Substitutions in a minibinder against a cupin protein

The target was a cupin domain-containing protein from a Chloroflexota bacterium.

Target sequence: MANAIRLSEFKEFDARRPVSKLLYDSDKCRLVLFCLEPGQEISPHTSTSEVVFYGVDGECTVLVGDDTVSLQQQTIVTCPPNLPHGIKTVTRAVVMAVIAPRP

Starting binder: VSVSEEELLDEMERLYREFYKGNPLEFYVAFNAFADYAEENGVDTSGIDANEINQPEDPREAFREAAREAFREAAR

Co-folded model of the target and the binder:
């Protein structure tokens, strides 16, 4: 099995800050895993890339433009290019972000 | 503290270039790697908020300044 990535093996938390890990990097896209304790957040930012958030574990809210959307396990939230996007915890959460195209 | 200011800043630059390719979400990967390195070498990074230094204009320069500040506090 080439290029299999088991997300459960990347879950790691730090009380001081979100833990962020690069899972995959190519000319076309990147995958980043965010592990957040309650009260931690990824502040909203804008990018020319499209971003797809996938809920791996727990629950968080995702800002997409002016909208706030719940992200739970097995939930996908898409963010078009050039809209603000960010993450705030509801519980301890694990979120994967797909970034494409790579900027 | 087991590094010089120059060594800390050089490693910050290396990690930034390795991980940050233009999307602000990638900044957090570079920052986490830097924080681990700095703390292994006696530089406390607990006062640095990645959300504040991940600026849209120039996150690299904000990161560099935060790293310099943390070094100088540790070396005091």
């Amino acid at each position: 099995m080439a290029n299999a990535i088991r997300l459960s093996e990347f879950k790691e938390f730090d009380a001081r800050r979100p833990v962020s890990k690069l899972l995959y990097d190519s000319d076309k896209c990147r995958l980043v895993l965010f592990c957040l304790e309650p009260g931690q957040e990824i502040s909203p930012h804008t990018s020319t890339s499209e971003v797809v958030f996938y809920g791996v574990d727990g629950e968080c809210t995702v800002l997409v433009g002016d909208d706030t959307v719940s992200l739970q396990q097995q939930t996908i939230v898409t963010c078009p290019p050039n809209l603000p996007h960010g993450i705030k915890t509801v519980t301890r959460a694990v979120v994967m972000a797909v970034i494409a195209p790579r900027p | 503290v087991s590094v010089s200011e120059e060594e800390l800043l050089d490693e910050m630059e290396r990690l930034y270039r390795e991980f940050y390719k233009g999307n602000p979400l990638e900044f957090y990967v570079a920052f986490n790697a830097f924080a681990d390195y700095a703390e292994e070498n006696g530089v406390d990074t607990s006062g640095i908020d990645a959300n504040e230094i991940n600026q849209p204009e120039d996150p690299r320069e904000a990161f560099r300044e935060a790293a310099r500040e943390a070094f100088r506090e540790a070396a005091r």

All structures and binding outcomes here were predicted by a model, and none was measured in an experiment.

The first mutant changed the binder's tyrosine 28 to tryptophan, asparagine 32 to tyrosine, asparagine 51 to lysine and asparagine 54 to glutamate. Tyr28 had rested against the target's Phe34, Ile42 and His45, while the asparagines hydrogen-bonded to its Pro18, Ser20, Glu41, Ser43 and His45. Predicted affinity fell. The binder could not be placed reliably, perhaps because larger side chains crowded these close contacts.

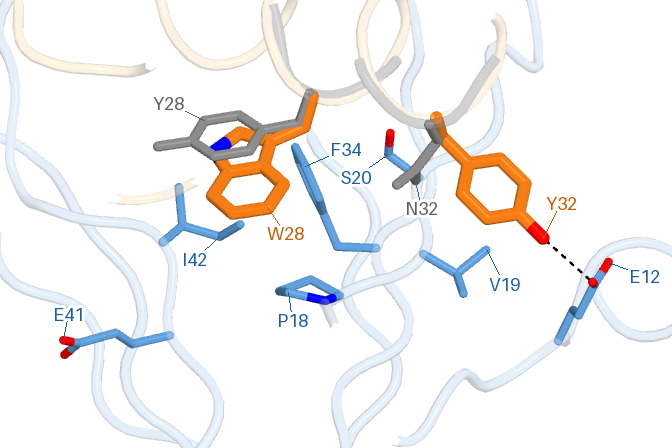
Tyrosine 28 to tryptophan and asparagine 32 to tyrosine near the target's Pro18, Ser20, Phe34 and Ile42, with old side chains gray, new ones orange and target residues blue. In every panel, a dashed line is a polar contact in that particular model; the discussion ignores those that don't recur across predictions.

Again from the starting design, glutamate 26 went to aspartate and alanine 35 to glutamine. Glu26 had formed a salt bridge with the target's Arg30, and Ala35 had grazed its Arg17. This mutant was predicted to bind more weakly. Its position on the target was uncertain, so no contacts could explain why.

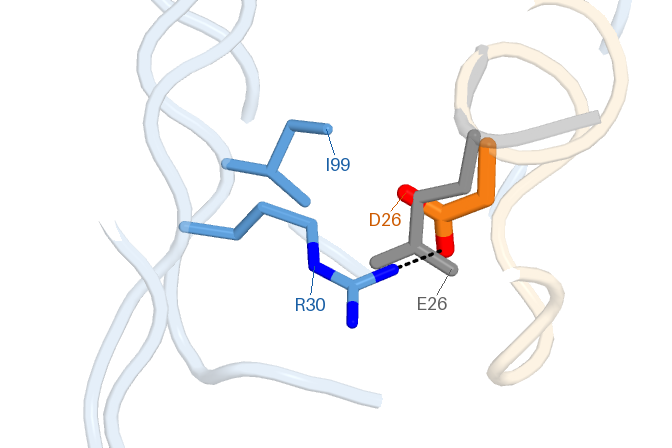
Glutamate 26 to aspartate, with the target's Arg30 and Ile99.

Next came asparagine 23 to glutamine and asparagine 32 to serine. Asn23, in a binder loop, had hydrogen-bonded to the target's Ser47 and touched its Ile99. Asn32, on the second helix, had bonded to the target backbone at Pro18 and Ser20. Computed binding went up, and this mutant became the current lead. Gln23 kept the Ser47 bond and added bonds to the target's Thr48 and Ser49, while Ser32 kept the Ser20 bond. Glutamine's extra reach may have suited that polar loop, although the smaller serine could also have helped the helix settle.

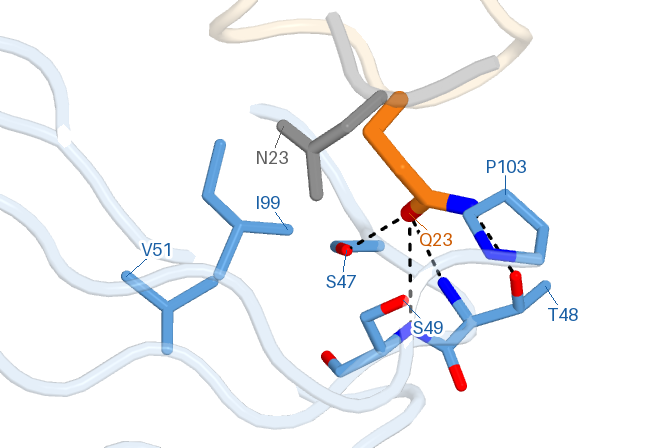
Asparagine 23 to glutamine, with the target's Ser47, Thr48, Ser49 and Ile99.

The same positions then changed again, glutamine 23 to tyrosine and serine 32 to glutamate, replacing the partners of the target's Ser47 to Ser49 loop and Ser20. The pair was computed to be strongly unfavorable. No dependable complex emerged. A rigid ring may have fitted the loop poorly, or a charged side chain may have been unwelcome against the target's backbone.

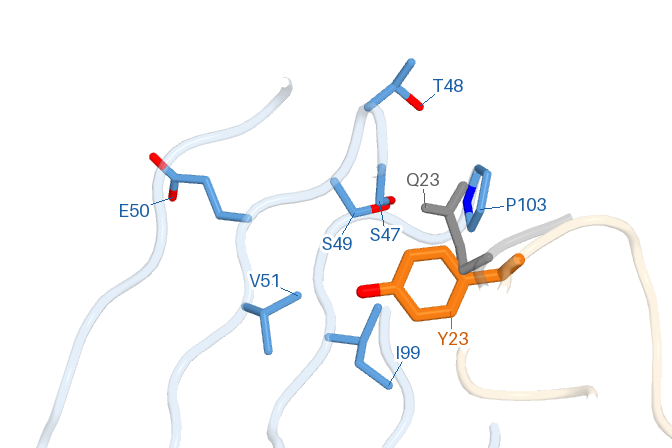
Glutamine 23 to tyrosine, with the target's Ser47, Thr48, Ser49 and Pro103.

Another mutant combined phenylalanine 31 to valine, glutamate 39 to aspartate, isoleucine 53 to valine and proline 59 to arginine. Phe31 had leaned on the target's Arg17, Glu39 had paired with its Arg16 and Arg17, and the other two had no lasting target contact. Predicted affinity rose sharply, and all four substitutions were carried into the current lead. Val31 only brushed Arg17, and Asp39 kept the Arg16 salt bridge despite lying near the target's Asp14. The binder's Thr45 and Ile48 gained hydrogen bonds to Arg16 and Arg17 respectively, and its Asp36 paired with the target's Lys21. Trimming side chains may have let the arginines settle against the binder's loop, but no single substitution could be credited.

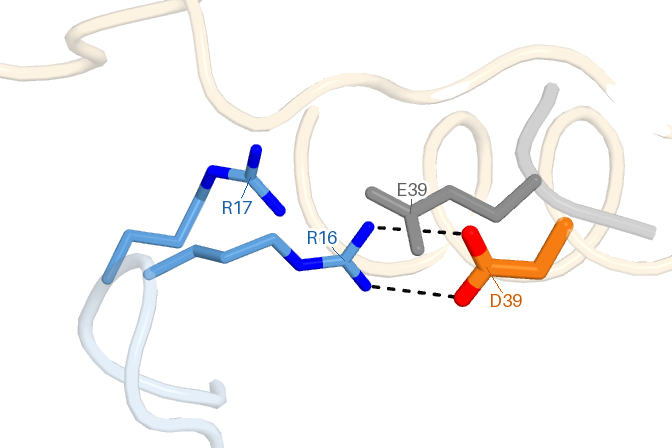
Glutamate 39 to aspartate, with the target's Arg16 and Arg17.

Leucine 25 to tyrosine was tried alongside glutamate 26 to aspartate, tyrosine 28 to phenylalanine and aspartate 44 to proline. Leu25 had occupied a pocket lined by the target's Phe34, Val51, Phe53, His85 and Ile99, with Tyr28 nearby. Glu26 and Asp44 had paired with the target's Arg30 and Arg16. Computed binding went down steeply. Tyr25 hydrogen-bonded to His85 but left Ile99, while Asp26 and Phe28 preserved their predecessors' contacts. Pro44 gave up the salt bridge, and the newly gained bonds from Thr45 and Ile48 vanished. A disturbed binder loop or an overfilled pocket could have been responsible.

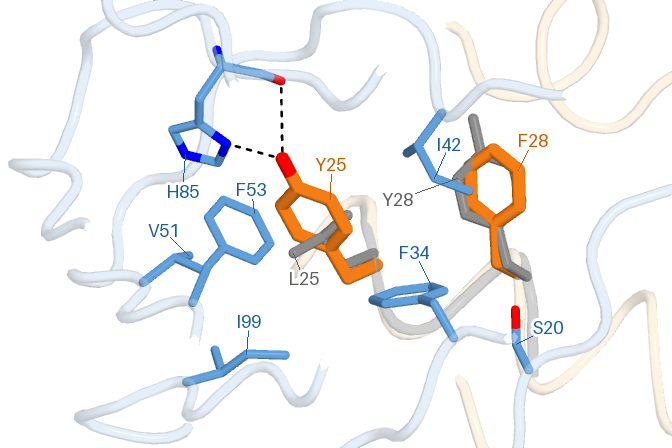
Leucine 25 to tyrosine and tyrosine 28 to phenylalanine, with the target's Phe34, Ile42, Phe53 and His85.

The next substitutions were phenylalanine 19 to glutamine, tyrosine 28 to valine, aspartate 36 to alanine and serine 46 to glycine. In order, the old residues had contacted the target's Leu22, its Phe34 and Ile42, its Lys21 and its Arg16. The mutant was predicted to bind much more weakly. The Leu22 contact and Lys21 salt bridge disappeared, and Gly46 hardly reached Arg16. Val28 kept its neighbors, but new backbone hydrogen bonds at positions 19 and 28 apparently could not make up for the lost side-chain contacts.

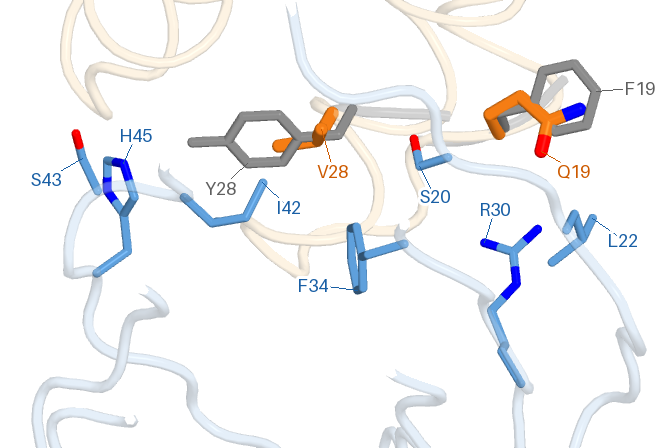
Tyrosine 28 to valine and phenylalanine 19 to glutamine, with the target's Leu22, Arg30, Phe34 and Ile42.

Glutamine 23 to aspartate was paired with isoleucine 48 to leucine. Gln23 had bonded along the target's Ser47 to Ser49 loop, and Ile48 had held its Arg17 through the backbone. The combination was predicted to be neutral, and the current lead stayed. Leu48 kept the backbone bond, which needs no particular side chain. Asp23 bonded only to Ser47, but the binder's Phe19 and Glu26 picked up contacts with the target's Arg30 and Pro103. Glutamine's wider network therefore seemed replaceable.

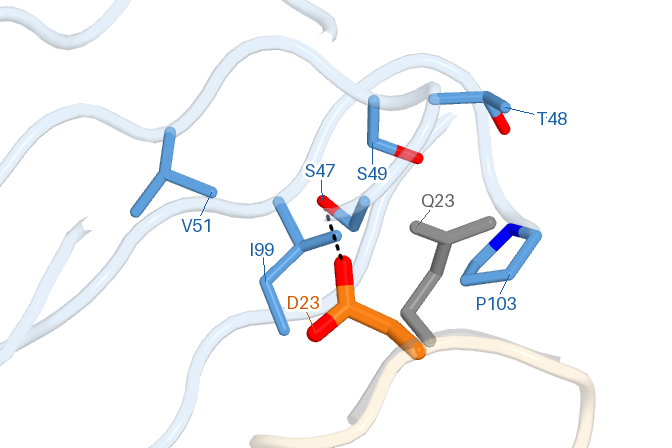
Glutamine 23 to aspartate, with the target's Ser47, Thr48, Ser49 and Pro103.

One mutant took proline 24 to histidine, glutamate 26 to alanine, aspartate 44 to asparagine and asparagine 51 to glutamine. Pro24 had nestled against the target's His45 and Ser47, the acids had paired with its Arg30 and Arg16, and Asn51 had bonded to its backbone at Glu41 and Ser43. Predicted affinity fell a long way. The model found no convincing arrangement. Removing the charges that faced the arginines was one plausible cause, and crowding at position 24 was another.

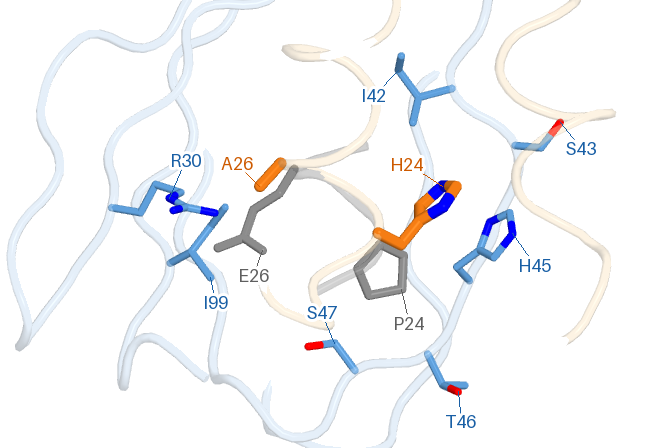
Proline 24 to histidine and glutamate 26 to alanine, with the target's Arg30, His45 and Ser47.

Phenylalanine 19 to tyrosine, glutamine 23 to methionine, leucine 25 to isoleucine and isoleucine 48 to arginine followed. The originals had met the target's Leu22, Ser47 loop, hydrophobic pocket and Arg17, respectively. The set was predicted to be highly deleterious. With the binding geometry unresolved, the reasons were guesses: methionine lacks glutamine's hydrogen-bonding amide, isoleucine branches closer to the backbone than leucine, and Arg48 may have repelled the target's Arg17.

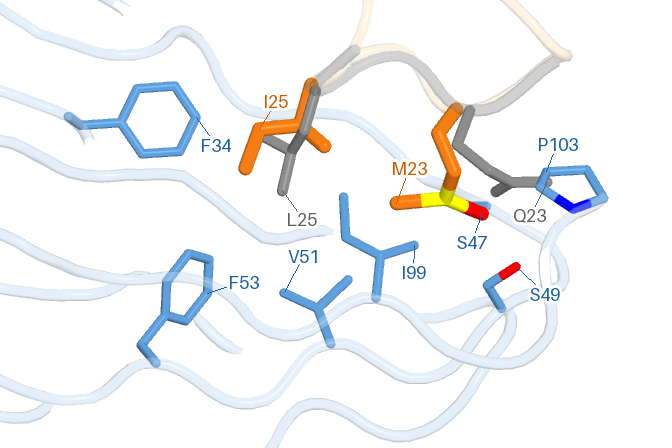
Glutamine 23 to methionine and leucine 25 to isoleucine, with the target's Phe34, Ser47, Phe53 and Ile99.

The binder's lysine 21 was then changed to tyrosine and its asparagine 51 to aspartate. Lys21 had lain against the target's Arg102, and Asn51 had bonded to its backbone at Glu41 and Ser43. Computed binding went down. Tyr21 reached further, to the target's Arg30 and Pro103. Asp51 still bonded to Ser43, but lost the Glu41 bond and put a negative charge beside that glutamate, which may have outweighed the extra contacts.

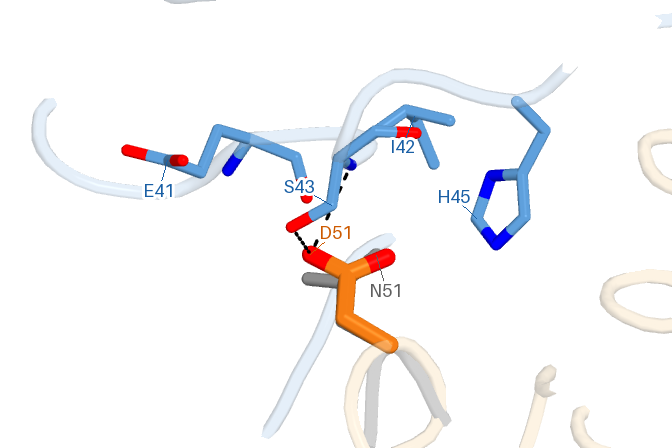
Asparagine 51 to aspartate, with the target's Glu41, Ile42 and Ser43.

Tyrosine 37 to phenylalanine and glutamate 40 to alanine were combined with two reversions, aspartate 39 to glutamate and valine 53 to isoleucine. Only Asp39 had steadily engaged the target, at Arg16. The result was computed to be unfavorable. Glu39 kept the salt bridge, yet the binder's Thr45 and Ile48 lost their bonds to the target's Arg16 and Arg17. Those bonds had first appeared with Asp39 and Val53, suggesting that one or both helped position the loop.

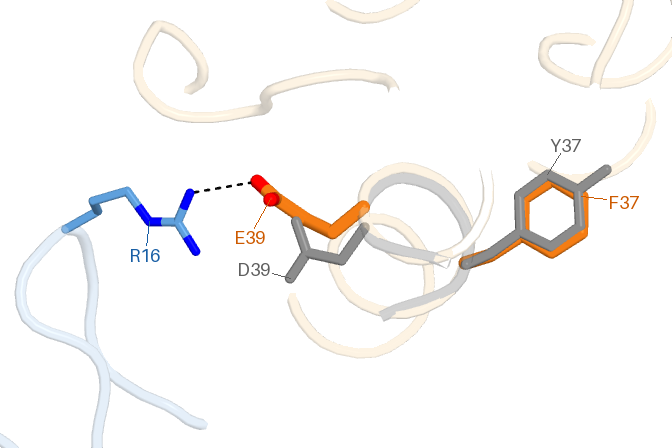
Aspartate 39 to glutamate and tyrosine 37 to phenylalanine, with the target's Arg16.

In another pairing, the binder's lysine 21 became arginine and glutamine 23 became proline. They had touched the target's Arg102 and its Ser47 loop, respectively. Predicted affinity dropped sharply. Arg21 found no steady partner, Pro23 retained only the contact with the target's Ile99, and the binder's Pro24 slipped off Ser47. Proline cannot donate a hydrogen bond and restricts the backbone, so it may have both detached and reshaped this turn.

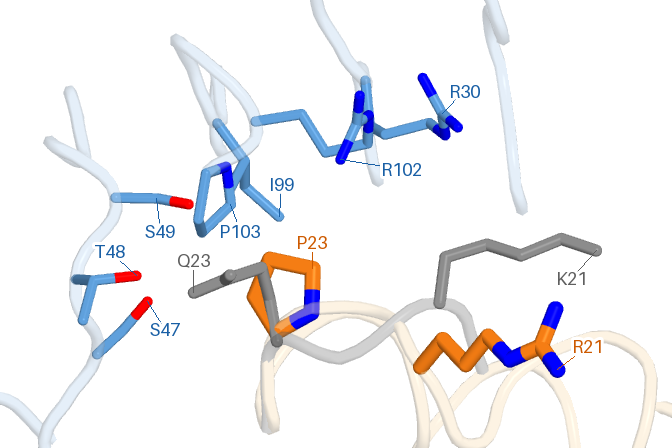
Glutamine 23 to proline and lysine 21 to arginine, with the target's Ser47, Ile99 and Arg102.

Leucine 25 to tryptophan came with aspartate 44 to glutamine, threonine 45 to tryptophan and serine 46 to glutamate. Leu25 had filled the hydrophobic pocket, while the other three had gathered around the target's Arg16, with Thr45 also bonding to Arg17. This mutant was predicted to bind far more weakly. It had no trustworthy placement. Tryptophan may have been too large for the pocket, and the loop had also lost the groups that held the arginines.

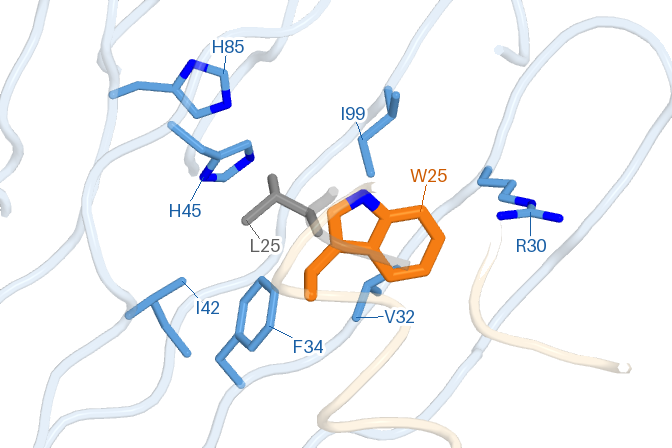
Leucine 25 to tryptophan, with the target's Phe34, His85 and Ile99.

A further mutant carried leucine 25 to glutamine, glutamate 26 to lysine, aspartate 36 to glutamate and threonine 45 to glutamate. The old residues had engaged the target's pocket, Arg30, Lys21 and the Arg16 and Arg17 pair, in that order. Computed binding went down by a wide margin, and the model could not settle on a complex. A polar amide in a greasy pocket and a positive charge facing Arg30 were both likely liabilities.

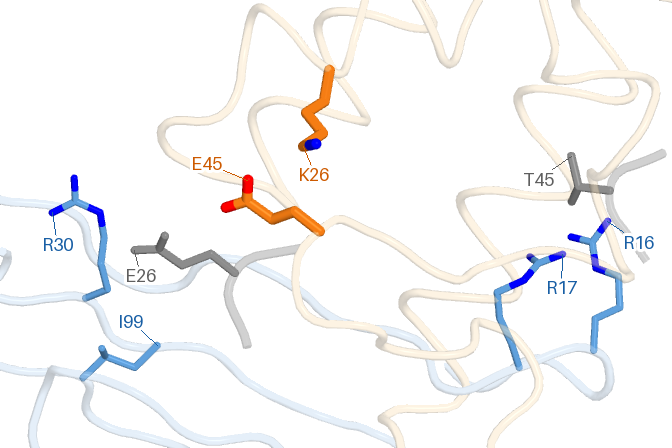
Threonine 45 to glutamate and glutamate 26 to lysine, overlaid on the earlier design's pose, with the target's Arg16, Arg17 and Arg30.

The binder's phenylalanine 19 was also changed to leucine, together with lysine 21 to arginine, glutamine 23 to asparagine and alanine 35 to valine. The first three had contacted the target's Leu22, Arg102 and Ser47 loop, and Ala35 had skimmed its Arg17. The changes were predicted to be deleterious. Val35 pressed against Arg17, but Leu19 lost Leu22, Asn23 bonded only to Ser47, and Arg21 sat near the like charges of the target's Arg30 and Arg102. Since Asp23 had been tolerated with similarly few bonds, repulsion or lost packing may have mattered more than the shorter side chain at 23.

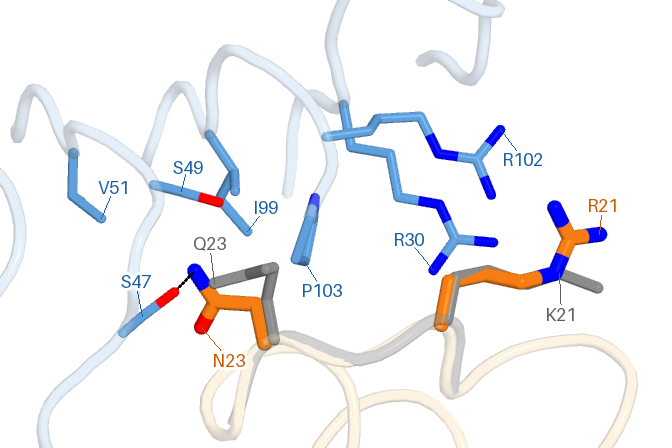
Glutamine 23 to asparagine and lysine 21 to arginine, with the target's Arg30, Ser47 and Arg102.

The best design overall was the current lead, carrying Gln23, Val31, Ser32, Asp39, Val53 and Arg59. It was predicted to bind much more tightly than the starting design, with a confidently modelled interface.

Final binder: VSVSEEELLDEMERLYREFYKGQPLEFYVAVSAFADYADENGVDTSGIDANEVNQPEDRREAFREAAREAFREAAR

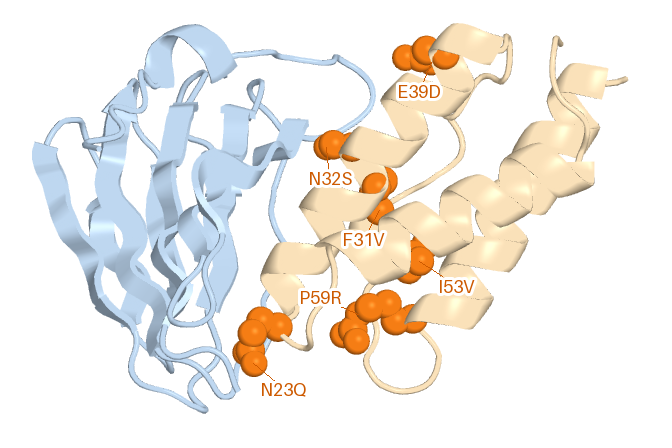
The whole final complex, with the target pale blue, the binder pale orange and side chains that differ from the start as orange spheres.

Because substitutions always came in groups, the preferences of single positions remained inferences. The predictions favored a hydrophobic core on the binder: Leu25 in the pocket formed by the target's Phe34, Val51, Phe53, His85 and Ile99, flanked by Pro24, Tyr28 and Val29, with Phe19 against the target's Leu22. Around it they favored polar side chains, with glutamine or perhaps aspartate at 23 for the target's Ser47 loop, a small serine at 32 for its Ser20, and neutral asparagines at 51 and 54 for its Glu41 to His45 stretch.

The target's basic residues were best matched by acids, with binder Glu26 facing Arg30, Asp36 facing Lys21, and Asp39 and Asp44 facing Arg16. The binder's Thr45 and the backbone of its Ile48 completed the hold on Arg16 and Arg17. The predictions argued against bulky or polar replacements at 25, proline at 23 or 44, an acid at 51, and added positive charge near the target's arginines.